The target was the molybdopterin synthase sulfur carrier subunit from Thermoproteaceae.

Target sequence: MPRVKLAGVLVALAGGRDEVVLEGATVKEILSALSSISPKLYKRVVGEDGRPRADIYIAVNDVDIRLLSGLNTPVKKDDVVLLLAYIHPG

Starting antibody Fv, with heavy (HC) and light (LC) chains each numbered sequentially: VH: QVQLVQSGAEVKKPGSSVKVSCKASGGSFRSAVISWVRQAPGQGLEYLGYIAVRYGHTRYNQKFKGRVTITADKSTSTAYMELSSLRSEDTAVYYCARYATSYRPFYGFFYWGQGTMVTVSS VL: DVVMTQSPLSLPVTLGQPASISCRSSQSLVDGYGGNGLYWFQQRPGQSPRRLIYKASNRDSGVPDRFSGSGSGTDFTLKISRVEAEDVGVYYCMQDVEALWTFGQGTKLEIK

All structures and binding effects were computed, not measured.

## Design 1

HC Arg104Gly + LC Tyr33Phe + LC Leu100Pro changed only one steady contact residue, LC Tyr33, which lay against target Tyr57 and Tyr86. As a result of these mutations, predicted affinity fell below that of the starting Fv, which remained the reference. No reliable pose emerged to show why.

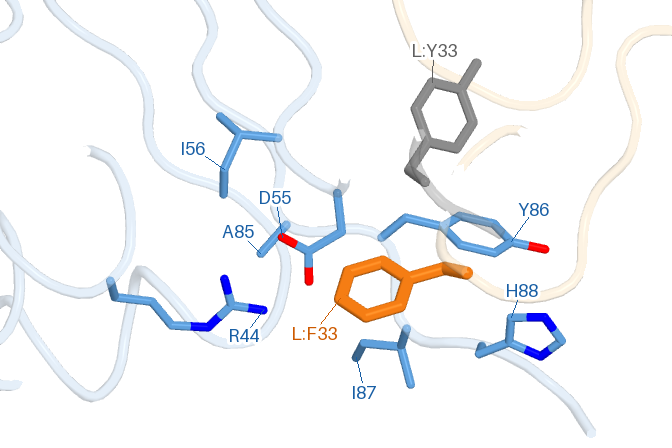
LC Tyr33Phe overlaid on the reference pose near target Tyr86 and His88, with the old side chain gray, the new one orange and target residues blue. Only one of the repeated predictions is pictured each time, with dashes for its possible hydrogen bonds; the discussion ignores those that don't recur across predictions.

## Design 2

In HC His57Trp + HC Tyr103Arg + LC Gly32His, the original histidine had rested on target Leu68, while the tyrosine grazed target Leu84 and the glycine target Ala54 and Asp55. Introducing the three decreased predicted affinity. The complex was uncertain, though tryptophan may have been too bulky beside Leu68.

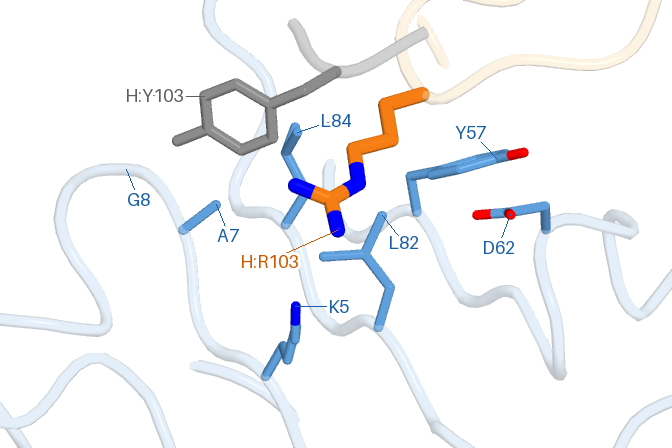
HC Tyr103Arg near target Tyr57, Asp62 and Leu84.

## Design 3

Next came HC Tyr55Thr + HC Thr101Asp + HC Tyr103Arg. HC Tyr55 had hydrogen-bonded to target Asn61 and covered Val63 and Leu68, HC Thr101 met target Asp62, and HC Tyr103 skimmed target Leu84. Against the reference, this variant was predicted to bind far more weakly. It could not be placed reliably, but losing a ring over hydrophobic residues and putting an acid beside Asp62 were both plausible costs.

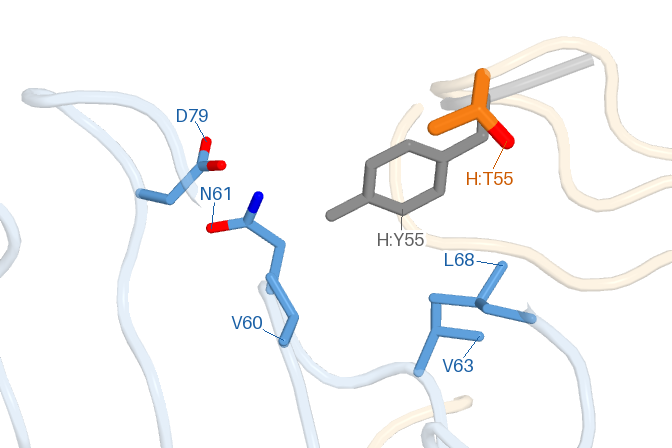
HC Tyr55Thr overlaid on the reference pose near target Asn61, Val63 and Leu68.

## Design 4

HC Arg104Val + LC Tyr33Phe + LC Gly34Ser replaced an unengaged arginine, the tyrosine against target Tyr57 and Tyr86, and a glycine whose backbone bonded to target His88. With these changes, predicted affinity roughly held, and the reference stayed. LC Phe33 kept both aromatic partners and added target Leu84, while the valine and serine made no lasting contact. Neither the tyrosine hydroxyl nor the glycine's bond seemed essential.

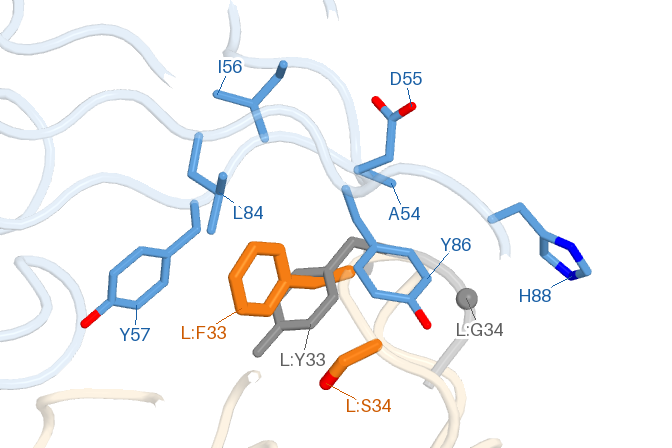
LC Tyr33Phe + LC Gly34Ser near target Tyr57, Tyr86 and His88.

## Design 5

In HC Tyr50Asp + HC Tyr103Leu + HC Tyr107His, the first tyrosine had lain on target Leu67 and hydrogen-bonded to its backbone; the others touched little or nothing. Introducing the set sharply decreased predicted affinity. There was no trustworthy pose, but aspartate would be a poor substitute for a ring against leucine.

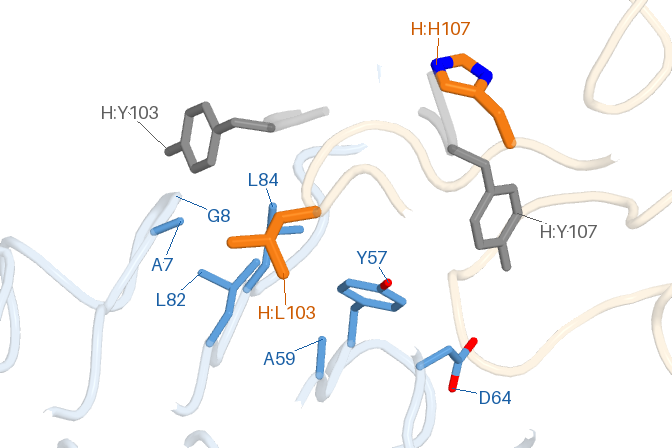
HC Tyr103Leu + HC Tyr107His overlaid on the reference pose near target Tyr57, Asp64 and Leu84.

## Design 6

HC Ala52Phe + LC Gly32Arg + LC Gly34Arg enlarged three small residues. The alanine had brushed target Val63 and Leu68, LC Gly32 grazed target Ala54 and Asp55, and LC Gly34 bonded to target His88. Compared with the reference, the variant was expected to bind much more weakly. Crowding was a possible cause, with no dependable structure to confirm it.

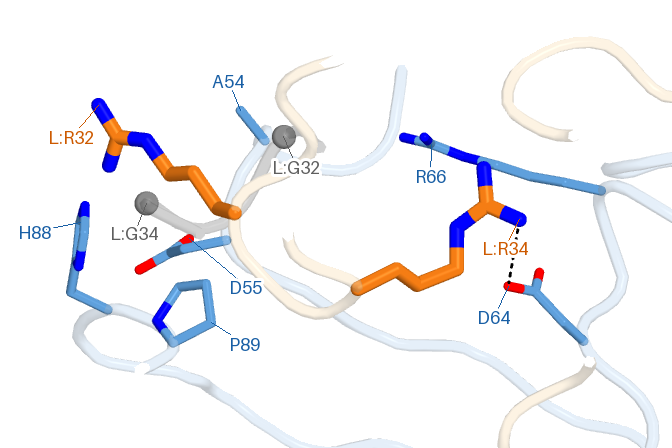
LC Gly32Arg + LC Gly34Arg near target Asp55, Arg66 and His88.

## Design 7

HC His57Val + HC Ser102Gly + LC Gly32Lys altered the histidine on target Leu68, a serine without a steady partner, and the glycine near target Ala54 and Asp55. As a result, predicted affinity increased, and this design became the reference.

HC Val57 kept the Leu68 contact. The HC Gly102 backbone bonded to target Tyr57 and the Asp62 backbone, while LC Lys32 leaned on target Ala54 and paired backbones with Asp55. The new main-chain bonds suggested better-seated loops, though no single mutation could be credited.

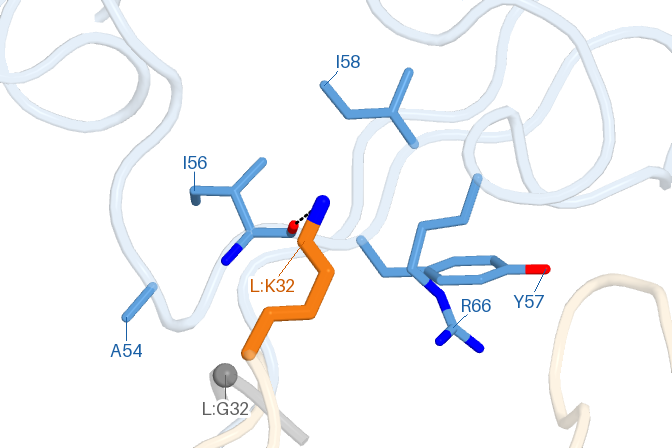
LC Gly32Lys near target Ala54, Tyr57 and Arg66.

## Design 8

Of the residues changed by HC Arg54Tyr + HC Arg104Glu + HC Phe110Leu, only the first had a steady partner, target Asn61. Introducing these mutations greatly decreased predicted affinity. HC Tyr54 merely brushed target Asn61 and Asp79, the other two stayed unengaged, and HC Gly102 lost its bond to target Tyr57. CDR-H3 may have shifted unfavorably in this background.

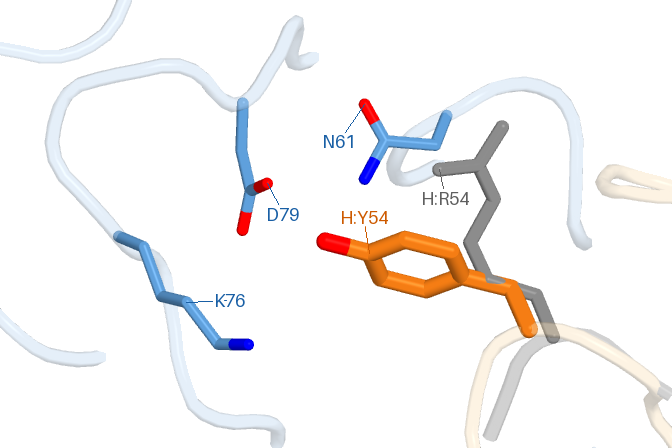
HC Arg54Tyr near target Asn61, Lys76 and Asp79.

## Design 9

HC Ser31Arg + HC Tyr50Asn + HC Thr101Gln replaced the tyrosine bonded to target Leu67, along with a serine grazing target Asn61 and Val63 and a threonine grazing target Asp62. Relative to the reference, predicted binding was far weaker. No convincing pose was found, but as in design 5, losing the tyrosine's hold on Leu67 was a reasonable suspect.

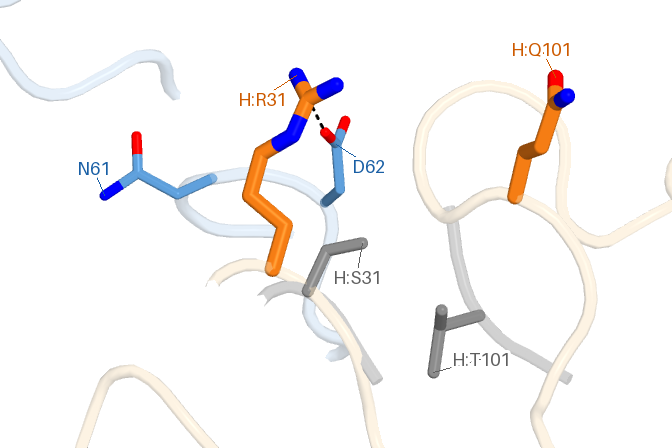
HC Ser31Arg + HC Thr101Gln near target Asn61 and Asp62.

## Design 10

HC Val53Ala + HC Arg54Tyr + HC Tyr55His rewrote part of CDR-H2. The valine had no stable contact and the arginine lay on target Asn61. The tyrosine bonded to target Asn61 and the Val60 backbone while covering Val63 and Leu68. With these mutations, predicted affinity rose, giving a new reference.

HC His55 gave up the Asn61 bond but kept the rest and also packed against target Val60. HC Tyr54 touched only lightly, and HC Ala53 stayed unengaged. Elsewhere, HC Arg30 met target Asn61 and formed a salt bridge with Asp79, and HC Val33 reached target Val63. These gains apparently outweighed the loss of backbone bonds from LC Lys32 and Tyr33 and of HC Pro105's contact with target Tyr57.

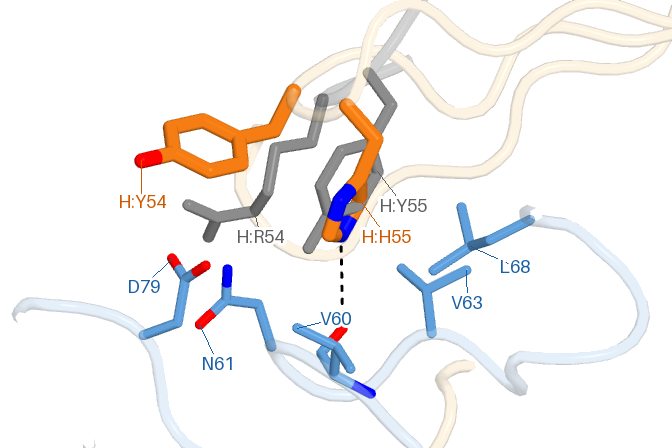
HC Tyr55His + HC Arg54Tyr near target Val60, Asn61, Leu68 and Asp79.

## Design 11

In HC Ser31Leu + HC Phe106Val + LC Gly35Leu, only the serine had reached the target, skimming Asn61, Asp62 and Val63. Introducing the trio lowered predicted affinity. HC Leu31 settled on target Asn61, LC Leu35 brushed target Tyr86, and HC Tyr54 gained a hydrogen bond to target Asp79. However, HC Arg30 lost its salt bridge to that aspartate, perhaps a poor trade.

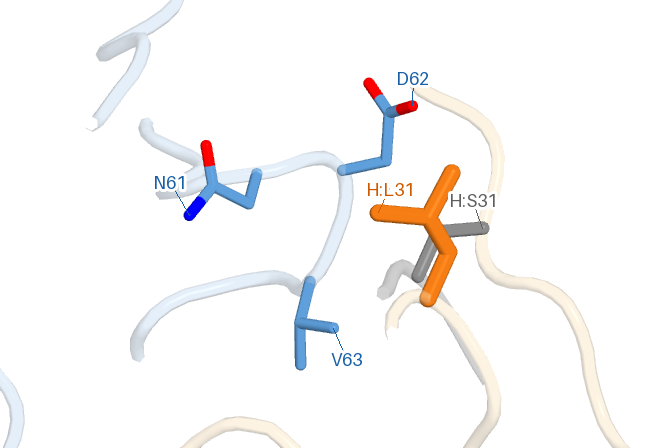
HC Ser31Leu near target Asn61, Asp62 and Val63.

## Design 12

HC Tyr50Phe + LC Tyr33Leu + LC Asp96Asn changed the tyrosine on target Leu67, the tyrosine on target Tyr57 and Tyr86, and an aspartate with no steady contact. Against the reference, the variant was predicted to bind much more weakly.

HC Phe50 still lay on Leu67 but had no hydroxyl to bond to its backbone. LC Leu33 traded target Tyr57 for Asp55, and HC Gly102 lost its backbone bond to target Asp62. The missing HC hydroxyl and the missing LC ring could each have mattered.

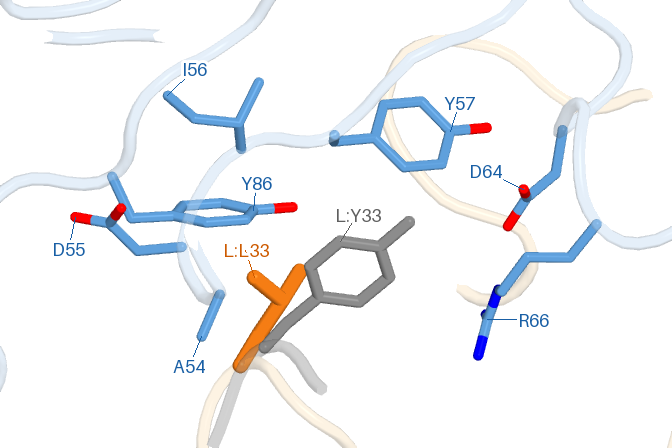
LC Tyr33Leu near target Asp55, Tyr57 and Tyr86.

## Design 13

HC Tyr103Thr + HC Arg104Glu + HC Phe110Leu fell within CDR-H3. The tyrosine had grazed target Tyr57 and Asp62, the arginine grazed target Tyr57 and Tyr86, and the phenylalanine had no regular partner. As a result of the mutations, computed affinity increased, and this became the reference.

HC Thr103 took over the backbone bond to target Asp62 from HC Gly102, bonded to the target Asp64 backbone and nestled against Leu67. LC Lys55 also reached target His88. HC Glu104 and Leu110 added no contacts and had appeared in design 8, so threonine was the likeliest contributor, although the backgrounds differed.

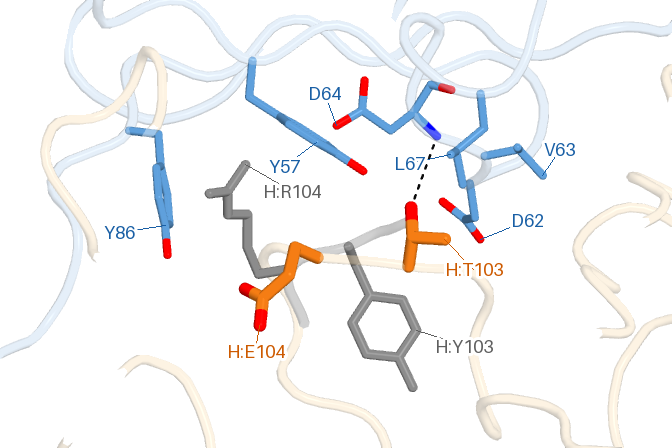
HC Tyr103Thr + HC Arg104Glu near target Asp62, Asp64 and Leu67, with the old binder overlaid on the new pose.

## Design 14

HC Arg30Lys + HC Arg59Ile + HC Thr101Arg followed. HC Arg30 had engaged target Asn61, the Asp78 backbone and the Asp79 carboxylate. HC Arg59 bonded to the backbone of target Arg66 and Leu68, and HC Thr101 was unengaged. Introducing these changes cut predicted affinity sharply.

The lysine kept only Asn61, the isoleucine made no lasting contact, and the new arginine sat close to target Arg66. LC Lys55 and Val97 also lost their contacts. Lost polar bonds and charge repulsion probably acted together.

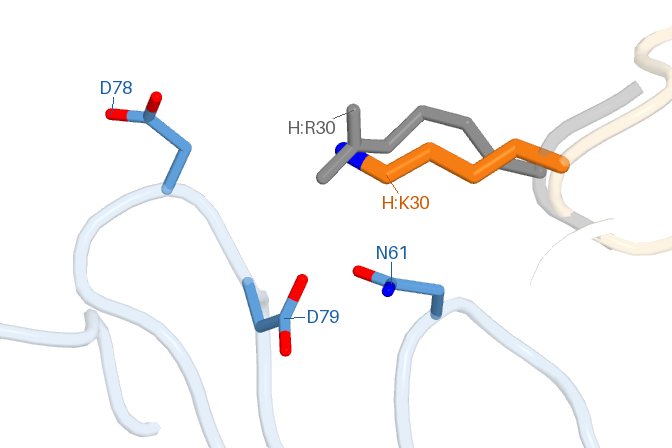
HC Arg30Lys near target Asn61, Asp78 and Asp79.

## Design 15

HC Tyr54Arg + LC Tyr33Glu + LC Val97Glu replaced a tyrosine bonded to target Asp79, the ring against target Tyr57 and Tyr86, and a valine whose backbone bonded to target Arg66. Beside the reference, the variant was expected to bind far more weakly.

HC Arg54 returned to target Asn61, LC Glu33 met only target Ala54, and LC Glu97 found no partner. HC Arg30 lost its bonds to target Asp78 and Asp79, and LC Lys55 left target His88. Losses on both chains probably contributed.

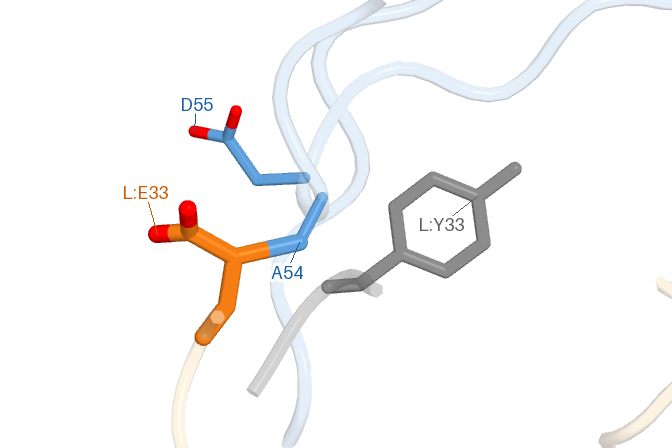
LC Tyr33Glu near target Ala54 and Asp55, with the old binder overlaid on the new pose.

## What the predictions favored

Design 13 was the best overall, carrying its own mutations and those of designs 7 and 10. Its interface was modelled confidently, and its predicted binding was far better than at the start.

Final sequence: VH: QVQLVQSGAEVKKPGSSVKVSCKASGGSFRSAVISWVRQAPGQGLEYLGYIAAYHGVTRYNQKFKGRVTITADKSTSTAYMELSSLRSEDTAVYYCARYATGTEPFYGFLYWGQGTMVTVSS VL: DVVMTQSPLSLPVTLGQPASISCRSSQSLVDKYGGNGLYWFQQRPGQSPRRLIYKASNRDSGVPDRFSGSGSGTDFTLKISRVEAEDVGVYYCMQDVEALWTFGQGTKLEIK

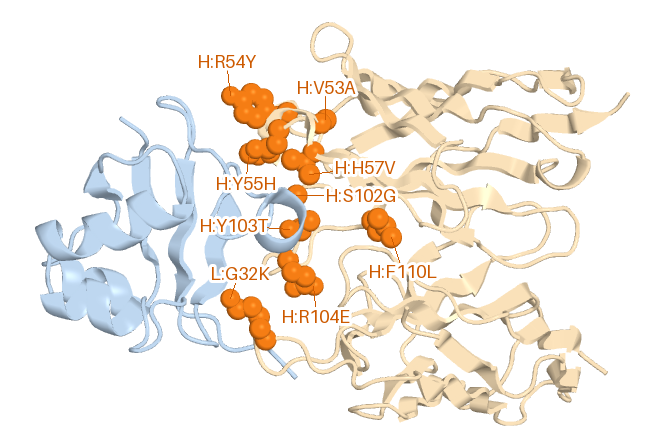
The final complex, with the target pale blue, the binder pale orange and side chains differing from the start as orange spheres.

The predictions favored covering target Val63, Leu67 and Leu68 while hydrogen-bonding to the nearby backbone. HC Tyr50, His55 and Thr103 did both, each combining a packing surface with a polar group. Compact valines at HC 33 and 57 added hydrophobic contact, while HC Arg59 and the backbones of LC Asp96 and Val97 bonded around target Arg66.

At target Asp79, the preferred partners were arginine at HC 30 and a tyrosine hydroxyl at HC 54. Target Tyr57, Tyr86 and His88 were met by an aromatic ring at LC 33, together with HC Pro105, HC Tyr107 and LC Lys55.

The predictions disfavored designs that replaced HC Tyr50, removed the ring at HC 55 or LC 33, gave up HC Arg30 and Arg59, or put a charged or longer side chain at HC 101. Because mutations came in threes, these preferences remained inferences, and context mattered: every mutation in the poorly faring design 8 ended up in the best design.